The target is a MarR family transcriptional regulator from Actinomycetaceae: MNQEKRAREIEQFFITITRASAALEVALKRDFGLSLGEYRVLDEVASTGEIGIRMGELAQSVIFSPSRLTHTYRRLASRNLVVRTPYEFDRRGGTITITDSGKELITKAQRVERALLRDIISDDISDEDLSVIIRVGSDVNTRLDEVEKRH

The starting design is a 68-residue minibinder: MSDSEVDAELDARSTEEELAAMFSALSTQIDRIERDAANIGEGITREDILLEAFRFFQDLDEVLEAAQ

Folding the sequences together gives this model.
């Protein structure tokens, strides 16, 4: 297999990821009124359980600009899916925690994401193909380290 | 805590710090994928790995767009 064919296959893979992400967002908006970004933030907050997460730590955990994260948080909070709670003994801050409504919604939304992936990706993926996907991710991670070092 | 305090906390970060955080998040995601792949059959399924990979490549696309 030559470099031109490999390059086209890699390009097609990313086109597929983009299309799957768009289909997911359509389903999330239809069923829950969530954008993809809102879903990813809510999912991250949910993963911290009752401990919660500070906004600064949330920004490190999600891949958003500061303005996008602030906007996304405000939309989720306005729907009572998350809440910011000050620590009694920590004057600098508080935590963002998921509400019971947020837990119910994220659980259903996670099922939609998983079902969509089953429909689009998983039927034809072998163990060998899965290993290749992981290796591509590892290669990208190495190249990201090289890009970061140039700055 | 008010919304303005939340905004001030985020605004303290420089553009360089934002990009570094994005790269760090991707690196953390792929490290997790590699760990979970080594533990398939211990409460982690192939479908779990596919979901994590899907989210990694989705995020990679957004980071590359932000870095342009």
């Amino acid at each position: 297999m030559n470099q031109e064919k490999r390059a086209r296959e890699i390009e097609q893979f990313f086109i597929t990821i983009t299309r799957a992400s768009a289909a997911l967002e359509v389903a999330l908006k239809r069923d829950f009124g969530l954008s993809l970004g809102e879903y990813r933030v809510l999912d991250e907050v949910a993963s911290t359980g009752e401990i919660g997460i500070r906004m600064g730590e949330l920004a490190q955990s999600v891949i958003f600009s500061p303005s996008r994260l602030t906007h996304t948080y405000r939309r989720l909070a306005s729907r009572n899916l998350v809440v910011r709670t000050p620590y009694e003994f920590d004057r600098r801050g508080g935590t963002i925690t998921i509400t019971d409504s947020g837990k119910e919604l994220i659980t259903k939304a996670q099922r939609v994401e998983r079902a969509l992936l089953r429909d689009i990706i998983s039927d034809d993926i072998s163990d060998e193909d899965l290993s290749v996907i992981i290796r591509v991710g590892s290669d990208v991670n190495t190249r990201l380290d090289e890009v970061e070092k140039r700055h | 805590m008010s919304d303005s305090e939340v905004d001030a906390e985020l605004d303290a970060r420089s553009t360089e710090e934002e990009l570094a955080a994005m790269f760090s998040a991707l690196s953390t995601q792929i490290d997790r994928i590699e760990r979970d792949a080594a533990n398939i059959g211990e409460g982690i399924t192939r479908e779990d790995i596919l979901l994590e990979a899907f989210r990694f490549f989705q995020d990679l696309d957004e980071v590359l767009e932000a870095a342009q």

The site is mostly helical. Binder helix 3 lays F54 and F57 against a hydrophobic surface that includes target F13, F14, I17, L24 and L117, with salt bridges around the rim. Helix 2 touches target I63 and the target's C-terminal helix, while helix 1 reaches target M55 and R74. Every structure and binding outcome here comes from computational prediction, and none from measurement.

When L26F, E34D and L51I are introduced into the starting design, predicted binding is greatly weakened. Binder L26 originally rests on target I63, E34 hydrogen-bonds to target S138, and L51 lies against target E113 and L117. The variant has no reliable pose, so the damage cannot be traced to any one mutation.

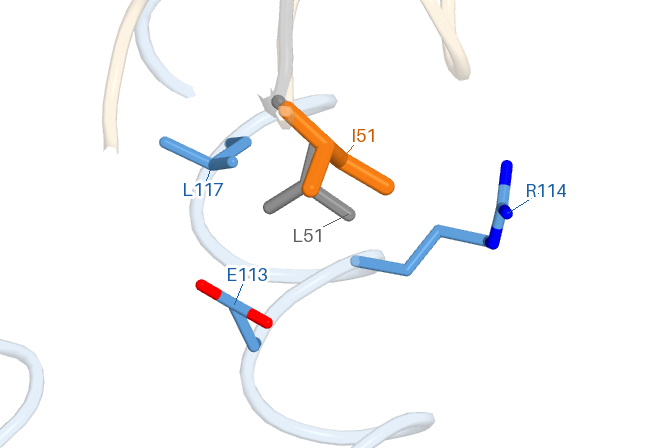
L51I beside target E113, R114 and L117, with the old side chain gray, the new one orange and target residues blue. The close-ups each come from a single predicted structure, whose polar contacts are dashed; the description keeps to bonds found in a majority of the models.

In silico, the F23V, L51Y and L60F variant's affinity declines relative to the running best, still the starting design. V23 adds a contact with target D145, Y51 trades target E113 for R114, and F60 gains target L144. Touching more residues evidently need not mean a better fit.

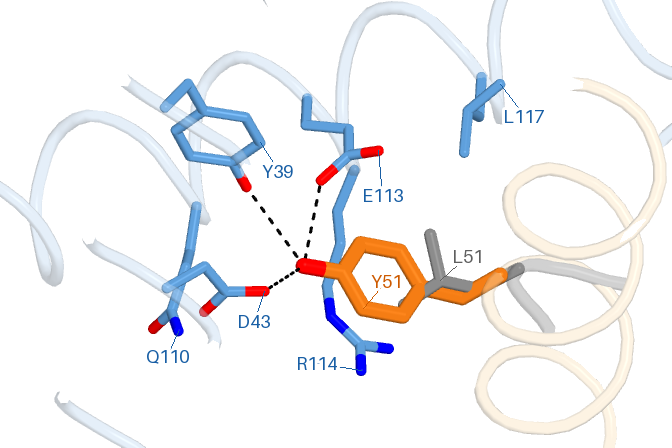
L51Y among target Y39, E113, R114 and L117.

Where A25I, I30Y and F54I are made, modelled affinity falls sharply, and no convincing complex forms. A25 and I30 had lain against target I63 and G137, respectively, where larger groups may crowd. Isoleucine may also fail to fill the space F54 occupies among target I17, A20, L24 and L117.

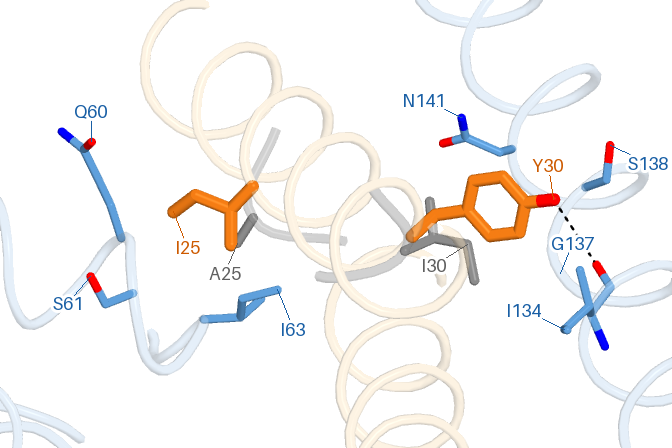
I30Y and A25I near target I63, G137 and N141.

In the M22G, D48G and Q58Y variant, predicted recognition is far poorer, and the pose is uncertain. The mutations remove side chains that cover target I63, pair with target R114 and hydrogen-bond to target S21 and R40. The glycines could also loosen their helices.

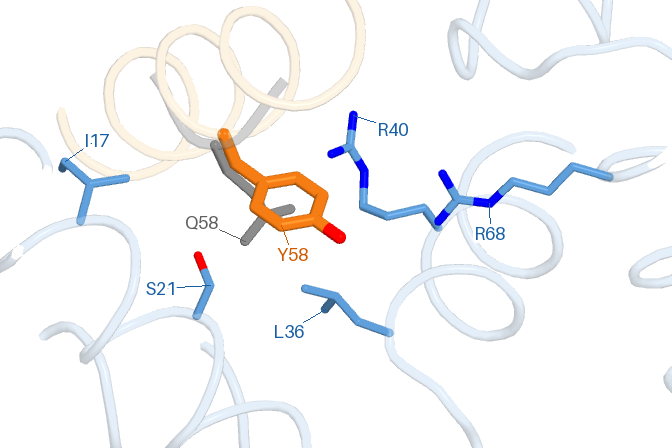
Q58Y near target S21, L36 and R40.

When D7E, L26M and L51P are introduced, computed binding is much weaker, with no dependable placement. Proline in the middle of helix 3, where L51 met target L117, is a natural suspect, although the side chains facing target R74 and I63 change too.

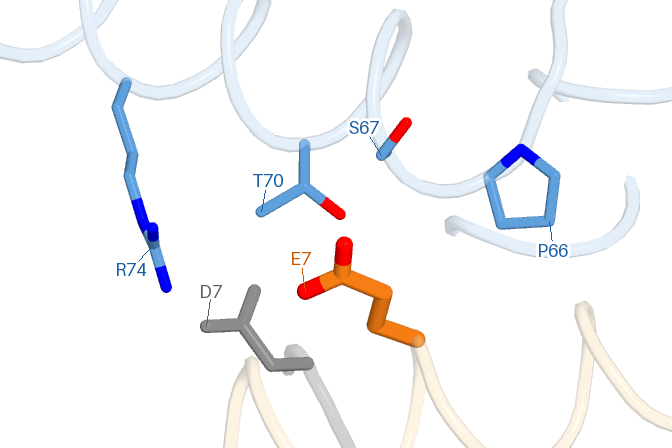
D7E near target T70 and R74.

In silico, the R13Y, F23K and F57Q variant loses a great deal of affinity and finds no settled pose. Binder R13 only grazed the target, but F23 lay on target L144 and F57 nestled among target F13, F14 and I17. Polar replacements probably give up that hydrophobic burial.

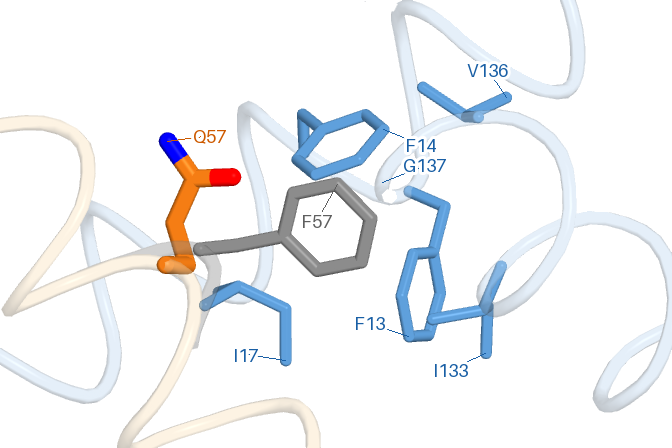
F57Q among target F13, F14, I17 and V136.

Where V6M, A53M and Q58Y are made, predicted affinity drops. Position 6 leaves target M55, while M53 gains packing on target I133 and I134. Y58 touches target S21 and L36 but lacks the glutamine's hydrogen bonds to target S21 and R40, a loss that may outweigh the added packing.

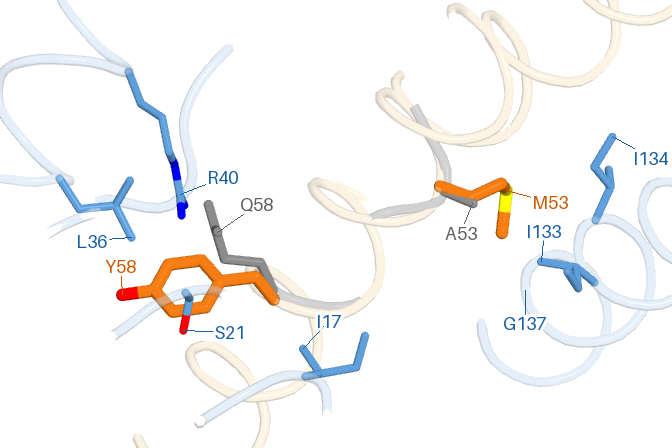
Q58Y and A53M with target S21, R40, I133 and I134.

In the E18D, E34L and E65A variant, modelled recognition is far poorer, without a trustworthy pose. Binder E65 had no lasting contact, but E18 leaned on target P66, and leucine cannot reproduce the hydrogen bond from E34 to target S138.

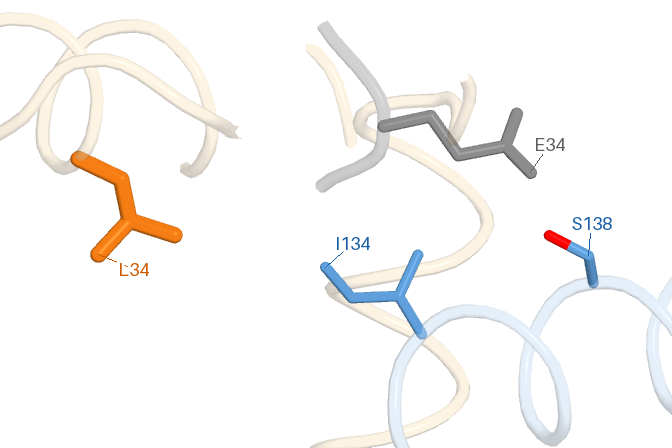
E34L, overlaid on the earlier design's pose, beside target I134 and S138.

When E16P, I49V and D59N are introduced, predicted binding improves, and this becomes the running best. Position 16 stays off the interface, and V49 draws back from target L130 and I134. N59 keeps target I63 but gives up the salt bridge to target R40, and helix 1 loses contacts with target M55, P66 and T70. These losses do not explain the gain; proline might help by stabilizing the start of helix 2.

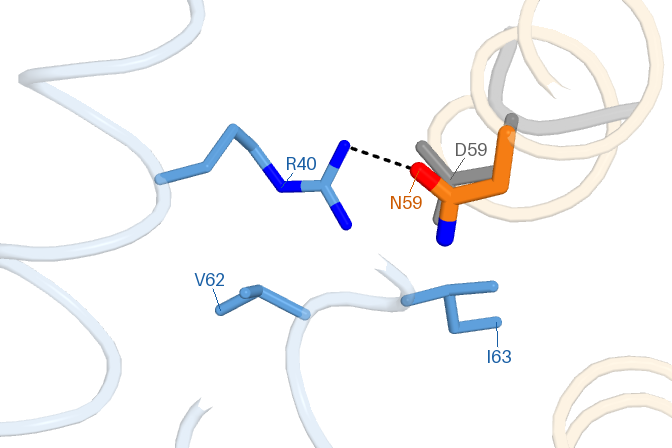
D59N beside target R40, V62 and I63.

In silico, adding D3L, F23Y and L26T puts affinity far below the new running best. Y23 gains target E148, but L3 forfeits a salt bridge with target R75. T26 exchanges packing on target I63 for a hydrogen bond to target N141, possibly a poor trade.

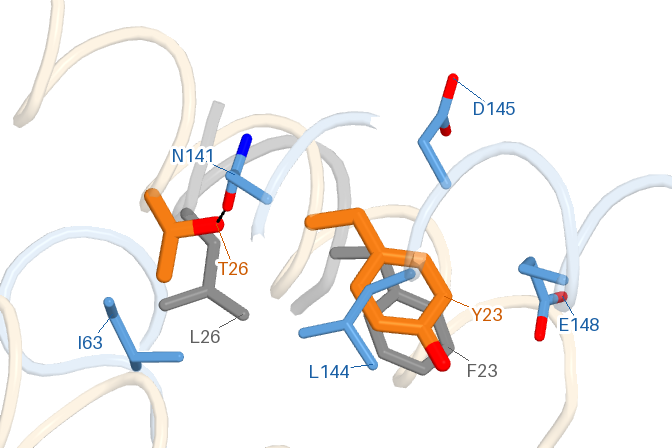
F23Y and L26T near target I63, N141, L144 and E148.

Where L26Y, E34R and L60E are made, computed affinity falls steeply. The old contacts survive, and the new side chains also reach target L144, I134 and F14, respectively. One plausible cost is desolvating the E60 carboxylate against nonpolar target F14 and V140.

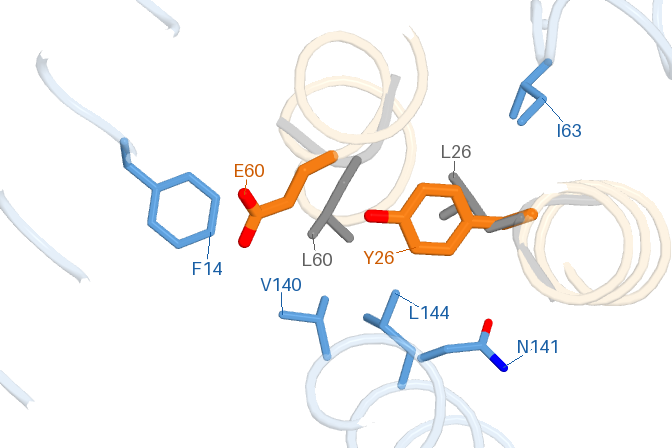
L26Y and L60E with target F14, I63, V140 and L144.

In the M22W, A25I and F56H variant, recognition is predicted to be far poorer. W22 keeps target I63 and gains its neighbour F64, but I25 shifts to target Q60 and H56 scarcely reaches target G137. Binder E18 and Q58 lose packing too, suggesting that the binder seats differently.

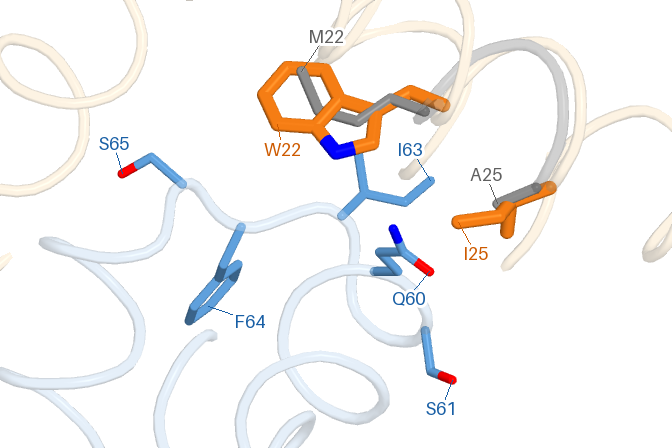
M22W and A25I near target Q60, I63 and F64.

When S14T, F23R and L60R are introduced, modelled binding weakens. T14 still only brushes target S65, and R23 trades target L144 for salt bridges with target D145 and E148. R60 places a charge against target F14 and V140, which may cancel any benefit.

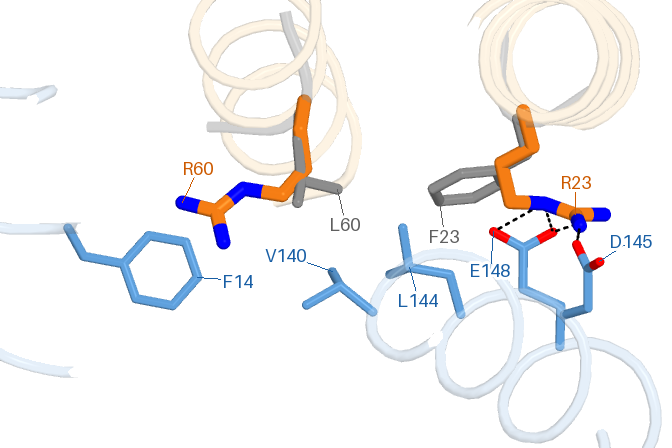
F23R and L60R with target F14, V140, D145 and E148.

In silico, the V6E, F23R and E62R variant's affinity improves, and it becomes the running best. E6 adds a hydrogen bond to target H71, and R23 pairs with target E148. R62 gives up a salt bridge and sits near the like charge of target R68, but it hydrogen-bonds to the backbone of target V62 and I63 and lies against target F64. That grip on the loop may outweigh the repulsion, although no mutation is tested alone, and F23R also appears in the preceding, weaker variant.

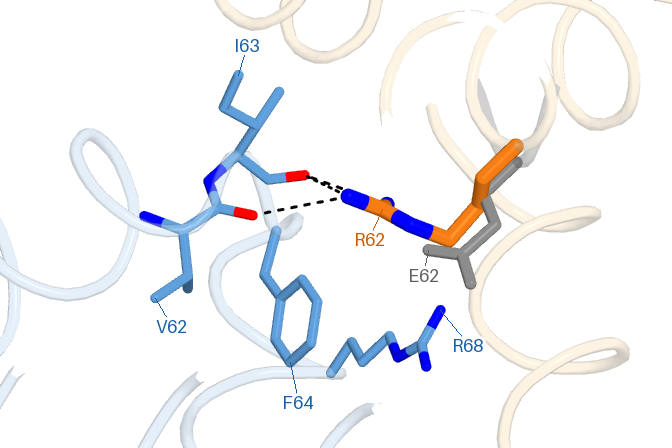
E62R beside target V62, I63, F64 and R68.

Where L10A, L51E and F56W are made in that design, expected affinity declines. A10 loses target H71, while W56 remains on target G137. E51 pairs with target R114 as binder E47 loses its own bridge to that arginine, so the new charge may merely displace an existing partner.

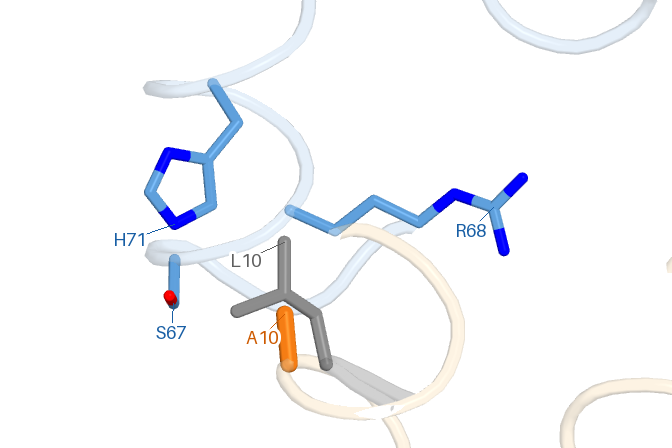
L10A near target S67, R68 and H71.

In the D7E, V49W and N59L variant, computed recognition is far poorer. E7 keeps target R68 and gains a hydrogen bond to target S35, but loses target R75 and approaches the like charge of target E25. W49 adds target I134 and L59 retains target I63, while binder R62 loses its bond to target V62. The disturbed polar contacts may be responsible.

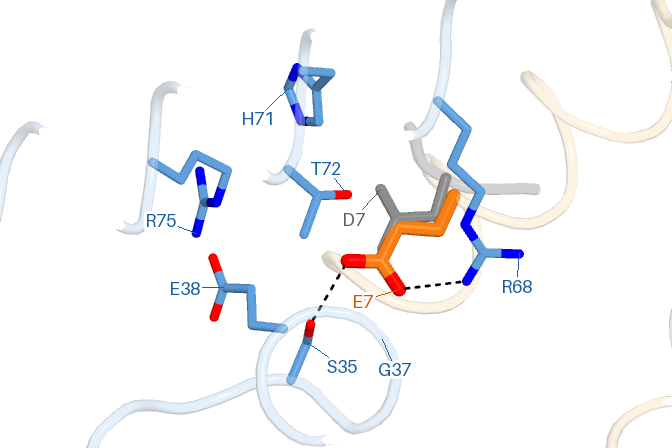
D7E near target S35, R68 and R75.

When A25Q, F54Y and R55Q are introduced, predicted binding is greatly weakened and the binder cannot be placed reliably. Tyrosine would bring a hydroxyl into the hydrophobic pocket that holds F54, and glutamine cannot replace the salt bridges from R55 to target D43 and E113. Q25 might also crowd target I63.

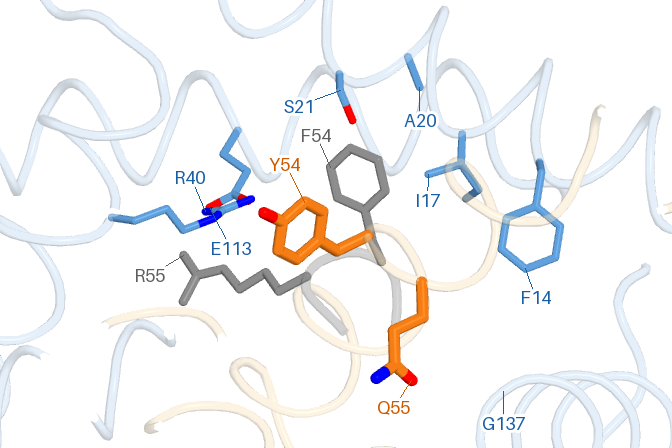
F54Y and R55Q, overlaid on the earlier design's pose, with target I17, A20, R40 and E113.

In silico, the E6R, D7P and R23T variant's affinity declines steeply, leaving no credible pose. The replaced side chains engaged target H71, R68, R75 and E148, and proline may also disrupt helix 1.

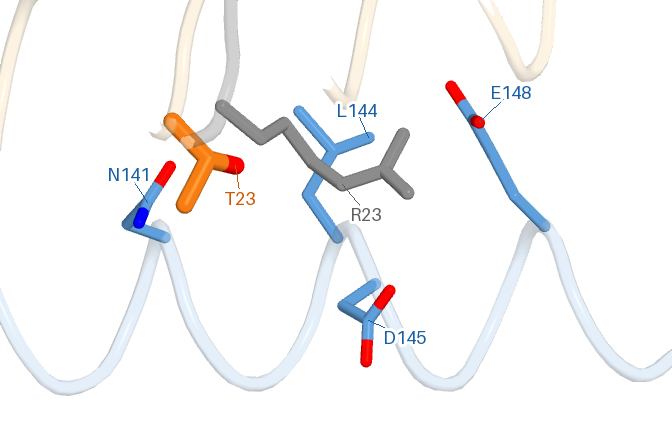
R23T, overlaid on the earlier design's pose, near target L144, D145 and E148.

Where D11Q, E18Y and E34T are made, modelled affinity drops far below the running best. Q11 loses the salt bridge to target R68, Y18 leaves target P66, and position 34 remains marginal. Binder D3 and E6 also lose interactions with target R75 and H71, suggesting that helix 1 loosens.

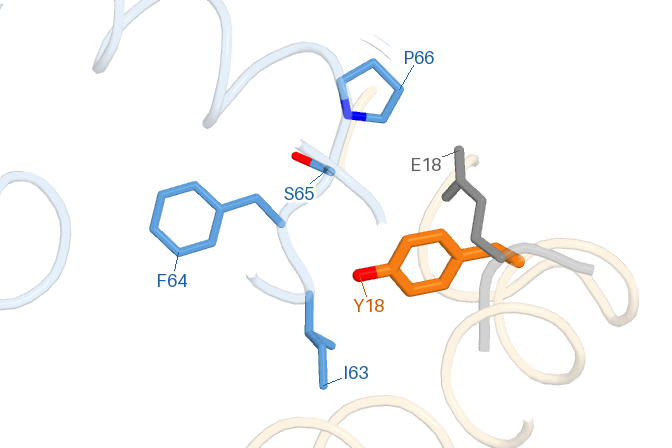
E18Y near target I63, S65 and P66.

The best design overall carries V6E, E16P, F23R, I49V, D59N and E62R, has a confidently modelled interface, and is predicted to bind far better than the start: MSDSEEDAELDARSTPEELAAMRSALSTQIDRIERDAANIGEGITREDVLLEAFRFFQNLDRVLEAAQ

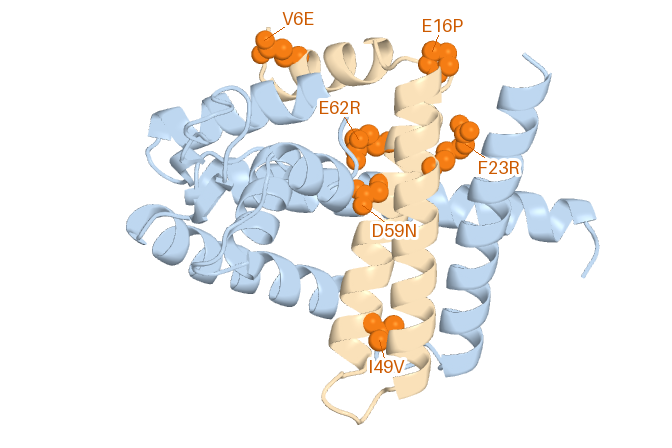
The final complex, with the target pale blue, the binder pale orange and side chains that differ from the start as orange spheres.

For this target, the predictions favor a hydrophobic face on binder helix 3: phenylalanines at 54 and 57 around target I17, leucine at 51 on target L117, and leucine at 60 on target F14 and V140. Beside it, they favor R55 for target D43 and E113, Q58 for target S21 and R40, and acids at 47 and 48 for target R114. The target's I63 loop is covered by binder M22, A25, L26 and N59, with R62 bonding to its backbone. At the edges, acidic binder residues 6, 7 and 11 meet target H71, R75 and R68, and R23 meets target E148.

Because the mutations come in groups, these preferences are inferences. The predictions argue against charge at position 60, tyrosine at 58, extra bulk at 25, replacing the central phenylalanines, and putting proline or glycine at helical positions that contact the target.